Antibody Fv design against arsenate reductase

The target was arsenate reductase from a Planctomycetota bacterium.

Target sequence: MSAVKLYVKSGCATSKKAVAYLEKKQIEFEPVDIMSSPPAKKLLEKAVDATDPKGAFNKRSKGYKEQDIANAEFKTKKEVVDLLRANPDMIRRPLLARGEKAILGFDEADYATFLR

Starting Fv, numbered sequentially along each chain: VH: EVQLQESGPSLVKPSQTLSLTCSVTGDSVTNYSWSWIRKFPGNKLEYMGYIYSDGSTYYHPSLKSRISITRDTSKNQYYLQLNSVTTEDTATYYCASRTGKVWGAGTTVTVSS VL: DIVLTQSPATLSVTPGDSVSLSCRASQSVVDFLHWYQQKSHESPRLLIKYLDTRVSGIPSRFSGSGSGTDFTLSINSVETEDFGMYFCQQSFSNPRTFGGGTKLEIK

Here is the predicted structure of the unmutated complex.
């Protein structure tokens, strides 16, 4: 059984690109609805880059704009992870996971390295 | 291009085991995930289960106690075994790639005394 | 199991008509909804994958739309070769499931 999971949302163009890549490479994966089953806290902690924590946000989400994330200051990764867990629509999609490792967004080189 | 062909008996008696073979040509059976799907009288389609490229399997919960899907890489084939059949197992059986891009022609199996 | 309910069961049309076939899921399948055509004495043929992506070789008169739980297959200007059964299928959750089908027949 493949351990690869892909956290996706309906209508997300980047999620579609990730699905197309996995299909082309014949990599089996379990899709997960990020809204109803958001990533676990530990998984998000692995995905968030402490040197650019705002990179974990979906900038198009209502929550991003309403909470003014562009101007927010985060002192810890934990603050970002807690906020994203409480507001799954703000999580940058897709999230690719295998075991306890994860990456956010879609980039072919990153996917190739992650799935090696 | 990948092609699939089912083979096996067209008639099986109740309580016996139904055994079907899917012959794969055009690529290795280990390069894809493969499924067995059946179509009942009345046009109802059911995924019975899959064998993944790594050899692991998934079975429909209603069939789990009596189904087995296996493969033989040297023959480039994968197989369905369904134990303890009843007349409710009468259907057309298809092998297919798990993506649904390639299907066999289907084989009709009747379970009758 | 995710139940897919297709309606109508039968749709009678004249060639040249445009039609819409409905598929409703008992819970969200995100965009993991696919459409198949099955003509008499043939195997199922994948038409649309992942909501709205036409498979190579499928005529542009076929299109898919919808989201989450409500999905539509549209056929613009039905041709005589289009008559047959249409099934939706979800690949979001195991077991993968099919809808009950819509028969598209000549009026």
């Amino acid at each position: 059984m493949s351990a690869v999971k892909l956290y996706v949302k309906s209508g997300c163009a980047t999620s579609k690109k990730a699905v197309a890549y996995l299909e082309k490479k014949q990599i089996e994966f379990e899709p997960v609805d990020i809204m109803s089953s958001p990533p676990a806290k530990k998984l998000l902690e692995k995905a968030v880059d402490a040197t650019d924590p705002k990179g974990a946000f979906n900038k198009r989400s209502k929550g991003y704009k309403e909470q003014d994330i562009a101007n927010a200051e985060f002192k810890t990764k934990k603050e970002v992870v807690d906020l994203l867990r409480a507001n799954p629509d703000m999580i940058r999609r897709p999230l690719l996971a295998r075991g306890e490792k994860a990456i956010l967004g879609f980039d072919e080189a990153d996917y190739a390295t992650f799935l090696r | 291009e990948v092609q699939l062909q089912e083979s096996g008996p067209s008639l099986v008696k109740p309580s016996q085991t139904l055994s079907l073979t899917c012959s794969v040509t055009g690529d290795s059976v280990t390069n894809y995930s493969w499924s067995w799907i059946r179509k009942f009288p009345g046009n109802k389609l059911e995924y019975m289960g899959y064998i993944y490229s790594d050899g692991s399997t998934y079975y429909h919960p209603s069939l789990k106690s009596r189904i087995s899907i296996t493969r033989d890489t040297s023959k480039n084939q994968y197989y369905l075994q369904l134990n303890s059949v009843t007349t409710e197992d009468t259907a057309t059986y298809y092998c297919a790639s798990r993506t649904g891009k390639v299907w066999g022609a289907g084989t009709t199996v009747t379970v009758s005394s | 199991d995710i139940v897919l309910t297709q309606s109508p069961a039968t749709l009678s049309v004249t060639p040249g008509d445009s039609v819409s076939l409905s598929c409703r899921a008992s819970q969200s399948v995100v965009d993991f909804l696919h459409w198949y055509q099955q003509k008499s004495h043939e195997s199922p043929r994948l038409l649309i994958k992942y909501l709205d992506t036409r498979v190579s070789g499928i005529p542009s008169r076929f299109s898919g739309s919808g989201s989450g739980t409500d999905f539509t297959l549209s056929i613009n200007s039905v041709e005589t070769e289009d008559f047959g059964m249409y099934f939706c299928q979800q690949s979001f959750s195991n077991p993968r499931t099919f809808g009950g089908g819509t028969k598209l027949e000549i009026k």

All structures and binding effects here were predicted from computer models of the interface, not measured.

Mutant 1. Heavy-chain Asn31→Gln with light-chain Phe32→Trp seemed to hurt predicted binding badly, and no reliable complex emerged. Asn31 had only grazed target Gln26, whereas Phe32, in CDR-L1, had packed against target Val8, Phe29 and Pro31. The larger indole may not have fitted that hydrophobic patch, though neither mutation was tested alone. The starting design remained the current lead.

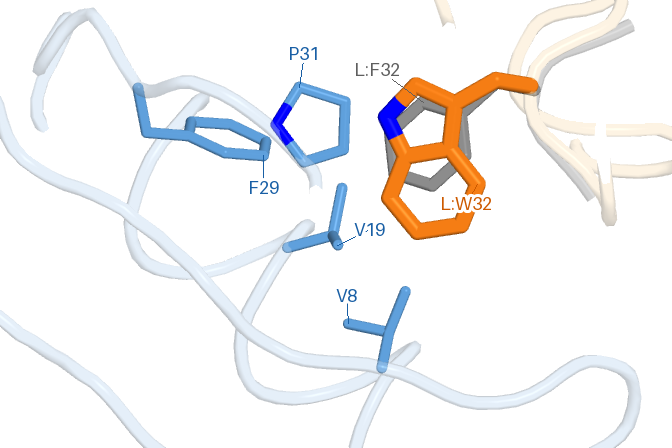
Light-chain Phe32→Trp, with the old side chain in gray, the new one in orange, and target Val8, Val19, Phe29 and Pro31 in blue. The close-ups each come from a single predicted structure, whose polar contacts are dashed; the text counts only contacts that most of the models share.

Mutant 2. Predicted affinity following heavy-chain Ser53→Val and light-chain Asp31→Tyr turned out higher. Ser53, in CDR-H2, had made no lasting contact, but valine packed against target Gln26. Asp31 had hydrogen-bonded to target Ser10 and the Gly11 backbone. Tyrosine instead lay against target Val8, Ser15, Lys16 and Val19, hydrogen-bonding to Ser15 and the backbone of Ser15 and Lys16. Light-chain Tyr50 also gained a backbone hydrogen bond with target Lys16. Either mutation could have supplied the gain, and both were carried forward in the current lead.

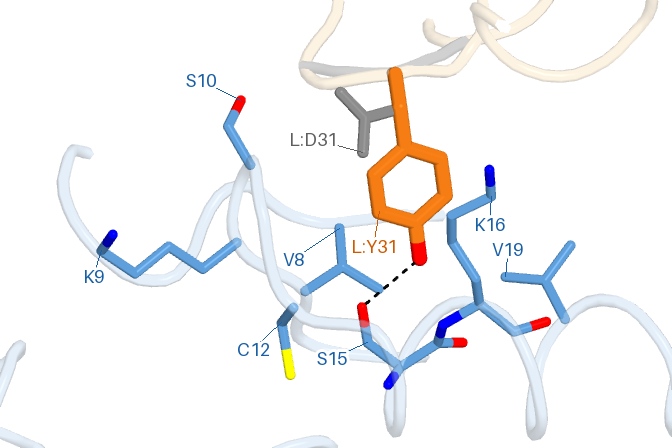
Light-chain Asp31→Tyr beside target Val8, Ser10, Ser15, Lys16 and Val19.

Mutant 3. The read on light-chain Tyr31→Asp was probably no real difference in predicted affinity. Aspartate gave up the ring's contacts and recovered its hydrogen bonds to target Ser10 and Gly11, while light-chain Val30 lost touch with target Lys9. The two ways of filling this position appeared roughly equivalent, suggesting that heavy-chain Val53 accounted for much of the previous gain. The current lead kept Tyr31.

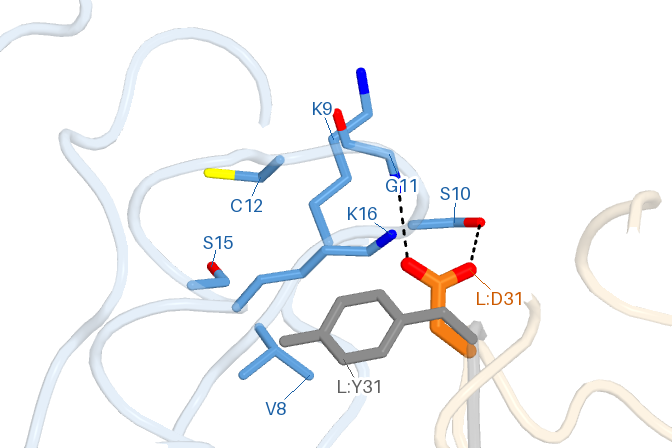
Light-chain Tyr31→Asp beside target Val8, Ser10, Gly11, Ser15 and Lys16.

Mutant 4. Light-chain Tyr31→Arg appeared to weaken predicted binding sharply, leaving no dependable docking arrangement. Tyrosine had both packed and hydrogen-bonded against the target helix bearing Ser15 and Lys16. A flexible, positive side chain probably suited this spot poorly, with target Lys9 and Lys16 nearby.

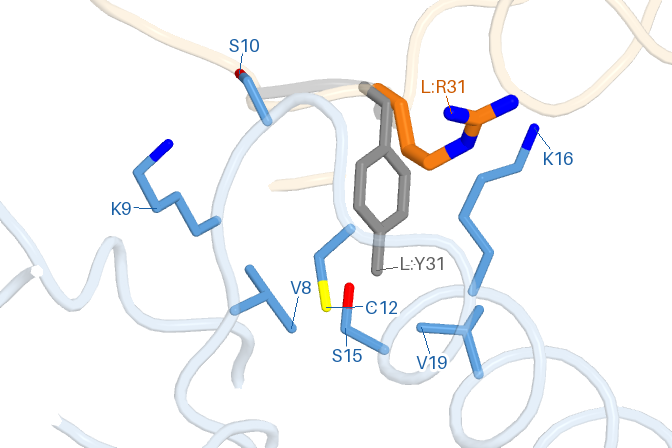
Light-chain Tyr31→Arg, laid onto the earlier design's pose, near target Val8, Lys9, Ser15, Lys16 and Val19.

Mutant 5. Modelled affinity after heavy-chain Val53→Thr and light-chain Tyr31→Glu came out lower. Threonine, which swaps one of valine's methyl groups for a hydroxyl, only brushed target Gln26. Glutamate traded the ring's contacts for packing on target Ser10, a hydrogen bond to the Gly11 backbone and a salt bridge with Lys16. Light-chain Val30 lost target Val8 and Lys9, and light-chain Tyr50 lost its backbone hydrogen bond. The new salt bridge apparently did not offset these losses, and the pair was dropped.

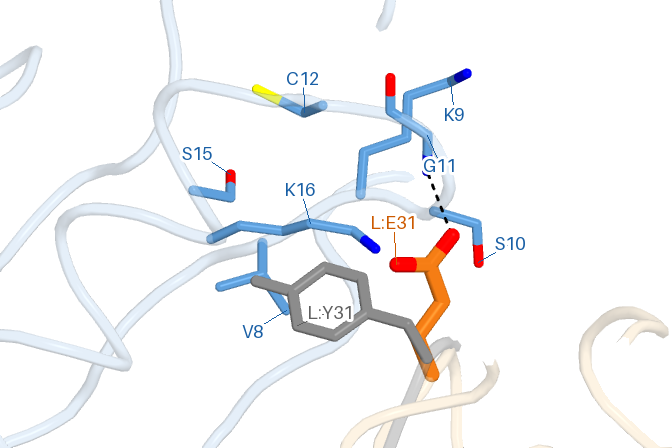
Light-chain Tyr31→Glu beside target Ser10, Gly11, Ser15 and Lys16.

Mutant 6. For light-chain Tyr31→Ala, the prediction was a large loss in affinity, with no convincing bound structure. A methyl group could offer neither tyrosine's reach to the target helix nor aspartate's hydrogen bonds to the adjoining loop. The position seemed to need at least one of these.

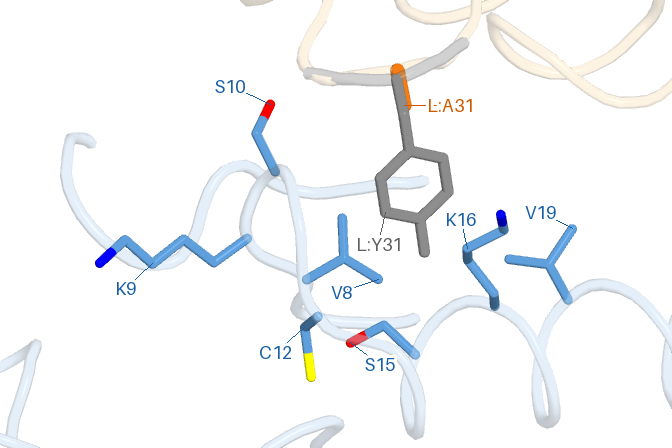
Light-chain Tyr31→Ala near target Val8, Ser15, Lys16 and Val19.

Mutant 7. Light-chain Tyr31→Thr with light-chain Phe92→Tyr seemed very damaging to predicted binding, and the model did not settle on a complex. Threonine was probably too short to replace Tyr31. Phe92, in CDR-L3, had rested on target strand residues Pro31, Val32 and Asp33, where an added hydroxyl might have been hard to accommodate. The two effects could not be separated.

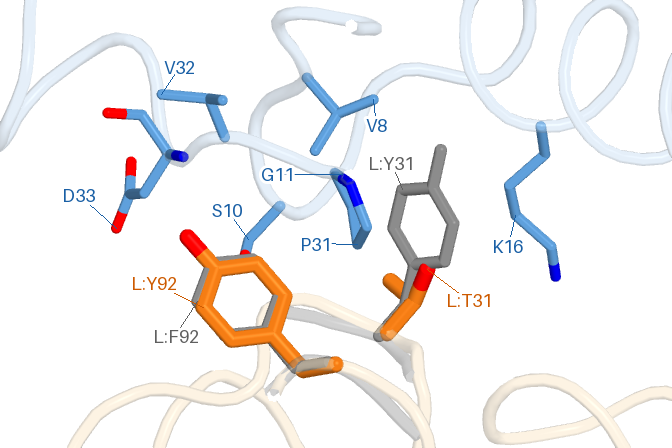
Light-chain Tyr31→Thr and Phe92→Tyr, laid onto the earlier design's pose, near target Val8, Ser10, Lys16, Pro31, Val32 and Asp33.

Mutant 8. Computed affinity following light-chain Tyr50→Asn turned out much lower. In CDR-L2, Tyr50 had packed against target Val19 and Glu23, hydrogen-bonded to Glu23 and made the backbone hydrogen bond with Lys16. Asparagine kept only the bond to Glu23. Light-chain Tyr31 also lost its packing on target Val8 and its hydrogen bond to Ser15, so the ring at position 50 may have both covered the helix and steadied its neighbour.

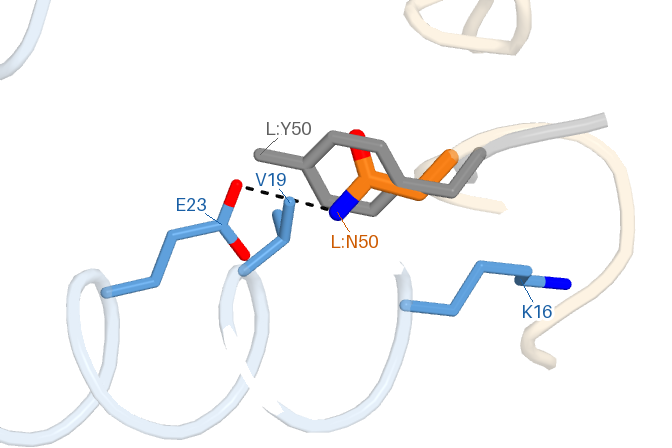
Light-chain Tyr50→Asn beside target Lys16, Val19 and Glu23.

Mutant 9. The read on heavy-chain Tyr52→Phe was a probable gain in predicted affinity. This CDR-H2 ring packed against target Glu28 both before and after, so the contacts did not explain the improvement. Removing a hydroxyl with no hydrogen bond to the target may have lowered the cost of burying the ring. Phe52 joined the current lead.

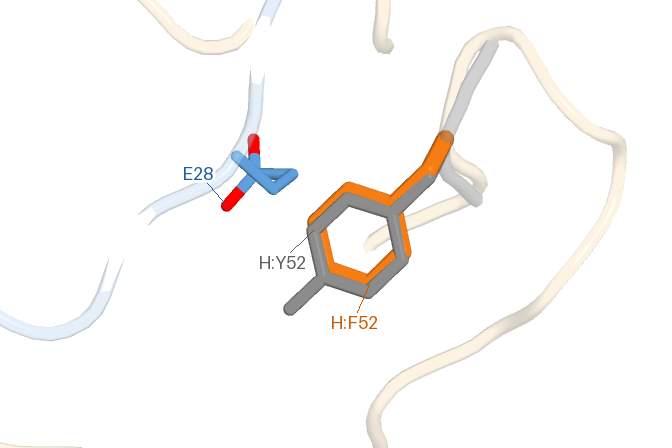
Heavy-chain Tyr52→Phe beside target Glu28.

Mutant 10. Light-chain Tyr50→Asp with light-chain Phe92→Tyr appeared to cut predicted binding severely, and no trustworthy pose was found. Aspartate removed the ring that had covered target Val19 and presumably brought a negative charge towards target Glu23. Tyr92, which added a hydroxyl to the ring that had lain on target Pro31 to Asp33, again came with another mutation, so its own effect stayed unknown.

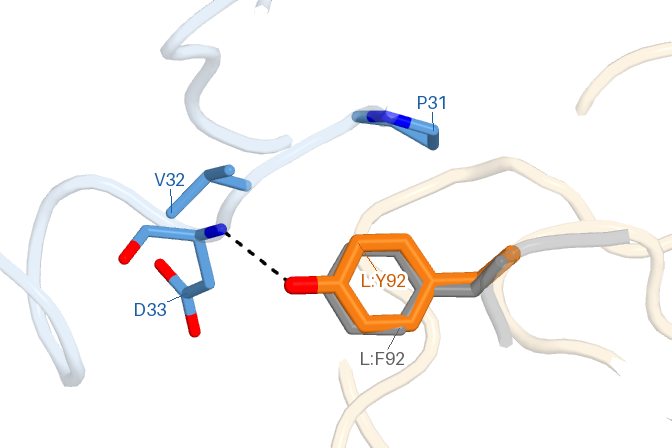
Light-chain Phe92→Tyr beside target Pro31, Val32 and Asp33.

Mutant 11. Predicted affinity after light-chain Phe32→Leu and light-chain Lys49→Ala fell steeply, with no well-defined complex. In the current lead, Phe32 lay against target Val8, Val19, Phe29 and Pro31. Framework residue Lys49, which had formed a salt bridge with target Glu23 in the starting design, by now hardly reached it. Loss of the flat aromatic ring was the likelier cause, although the removed charge could have contributed.

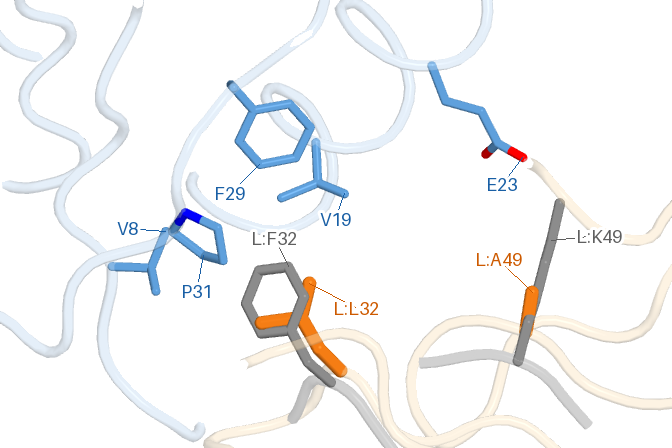
Light-chain Phe32→Leu and Lys49→Ala near target Val8, Val19, Glu23, Phe29 and Pro31.

Mutant 12. For heavy-chain Lys101→Glu, the prediction was a gain in affinity. Neither side chain at this CDR-H3 position made a persistent contact with the target, leaving no direct explanation. The charge reversal might have altered the loop's conformation or the longer-range attraction to a lysine-rich target. Glu101 was carried forward in the current lead.

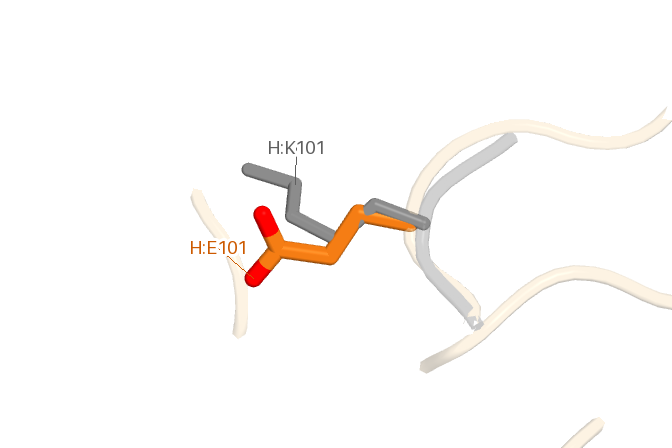
Heavy-chain Lys101→Glu, with no target residue close enough to be drawn.

Mutant 13. Light-chain Val30→Leu with light-chain Phe32→Val seemed to hurt predicted binding greatly, and the Fv could not be placed reliably. Val30 had fitted against target Val8, Lys9, Ser10 and Asp33, while Phe32 had covered the adjacent hydrophobic patch. Lengthening one side chain and shrinking the other preserved hydrophobicity but probably spoiled the fit of CDR-L1.

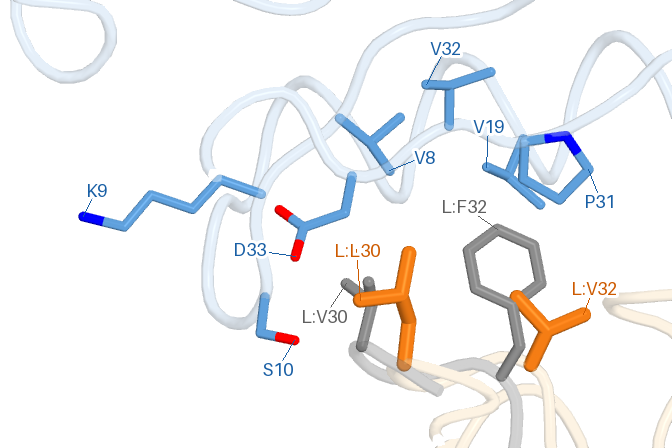
Light-chain Val30→Leu and Phe32→Val near target Val8, Lys9, Ser10, Val19, Pro31 and Asp33.

Mutant 14. Modelled affinity following heavy-chain Thr99→Asn and light-chain Tyr50→Lys turned out far lower. Thr99, in CDR-H3, had skimmed target Glu23, and asparagine made no regular contact. Lys50 still packed on target Val19 and Glu23 and formed a salt bridge with Glu23, but lacked the backbone hydrogen bond with Lys16. Light-chain Tyr31 again lost its Val8 packing and Ser15 hydrogen bond, and heavy-chain Ser33 lost a backbone hydrogen bond with target Gln26. Complementary charge seemed a poor substitute for the ring, though Asn99 may have shared the blame.

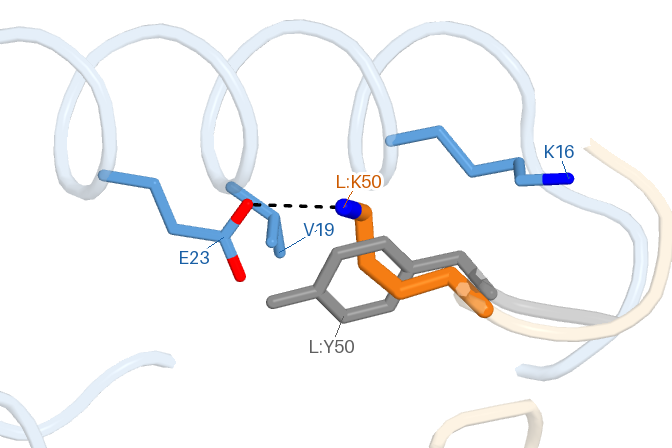
Light-chain Tyr50→Lys beside target Lys16, Val19 and Glu23.

Mutant 15. The read on light-chain Val30→Ala with light-chain Tyr31→Trp was a probable large drop in predicted affinity. Alanine gave up valine's packing and merely grazed target Ser10. Tryptophan covered the same target residues as tyrosine, plus Ser10, but made none of its hydrogen bonds. Light-chain Phe32 lost target Val8. Heavy-chain Ser33 and Val53 let go of target Gln26, while heavy-chain Ser33 and Arg98 gained contacts with target Glu28, suggesting that the whole Fv had shifted.

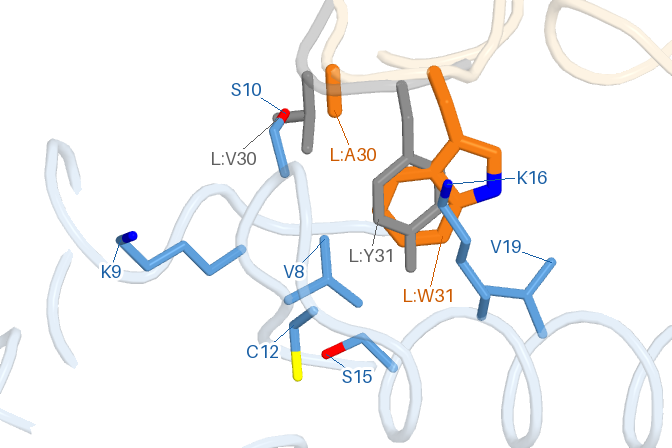
Light-chain Tyr31→Trp and Val30→Ala near target Val8, Lys9, Ser10, Ser15, Lys16 and Val19.

Mutant 16. Light-chain Val30→Phe appeared to do major harm to predicted binding. Phenylalanine still touched target Lys9, Ser10 and Asp33, but not Val8. Light-chain Tyr31 lost its Val8 packing and Ser15 hydrogen bond, and heavy-chain Val53 came away from target Gln26. The ring was probably too bulky to sit where valine had, displacing contacts on both chains.

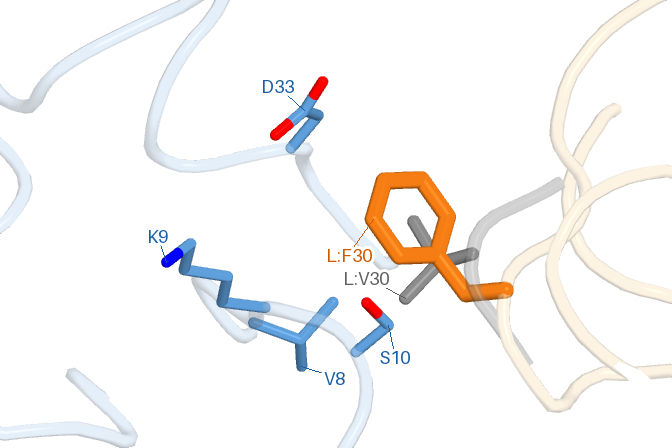
Light-chain Val30→Phe beside target Val8, Lys9, Ser10 and Asp33.

Mutant 17. Computed affinity after light-chain Tyr50→Asp and light-chain Asp52→Glu came out much lower. Glu52 preserved the CDR-L2 salt bridge with target Lys16. Asp50 lost tyrosine's contacts and sat close to the like charge of target Glu23, and light-chain Tyr31 once more lost its Val8 packing and Ser15 hydrogen bond. Position 50 was the more plausible cause, given the result for asparagine there.

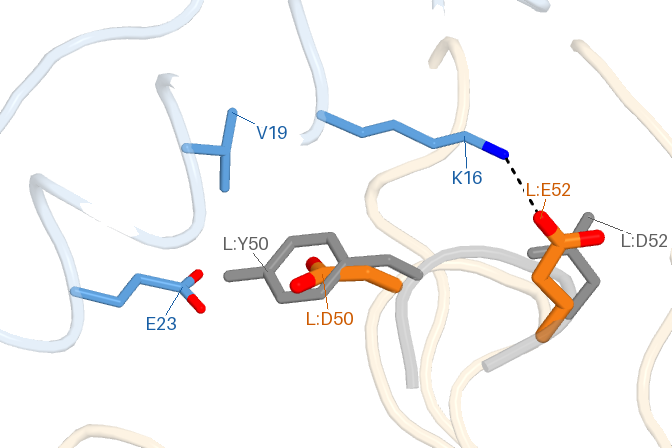
Light-chain Tyr50→Asp and Asp52→Glu beside target Lys16, Val19 and Glu23.

The best design overall was mutant 12, carrying heavy-chain Tyr52→Phe, Ser53→Val and Lys101→Glu together with light-chain Asp31→Tyr. It was predicted to bind far better than the starting design, and its interface was modelled with confidence.

Final Fv: VH: EVQLQESGPSLVKPSQTLSLTCSVTGDSVTNYSWSWIRKFPGNKLEYMGYIFVDGSTYYHPSLKSRISITRDTSKNQYYLQLNSVTTEDTATYYCASRTGEVWGAGTTVTVSS VL: DIVLTQSPATLSVTPGDSVSLSCRASQSVVYFLHWYQQKSHESPRLLIKYLDTRVSGIPSRFSGSGSGTDFTLSINSVETEDFGMYFCQQSFSNPRTFGGGTKLEIK

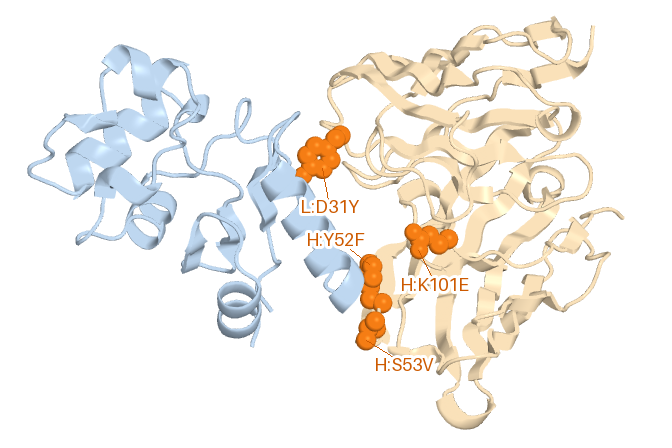
The whole final complex, with the target in pale blue, the binder in pale orange and the side chains that differ from the start as orange spheres.

For this target, the predictions favored a closely fitted light-chain surface: compact Val30 against target Val8 to Ser10, Phe32 on the Val8, Val19, Phe29 and Pro31 patch, and Tyr50 across Val19 and Glu23. Light-chain position 31 did equally well with tyrosine on the target helix or aspartate hydrogen-bonded to the loop. Light-chain Phe92 covered target Pro31 to Asp33, and light-chain Asp52 and Thr53 made polar contacts with target Lys16, though none of these three was tested alone.

On the heavy chain, the predictions favored nonpolar Phe52 and Val53 against target Glu28 and Gln26, and glutamate at position 101, away from the contact surface. Heavy-chain Arg98 paired with target Glu28, while heavy-chain Tyr32 and Ser33 held target Gln26. The models argued against extra bulk at light-chain 30, arginine or alanine at light-chain 31, and giving up the ring at light-chain 50, even for a salt bridge. Replacing light-chain Phe32 also looked unfavorable, although that evidence came only from paired mutations.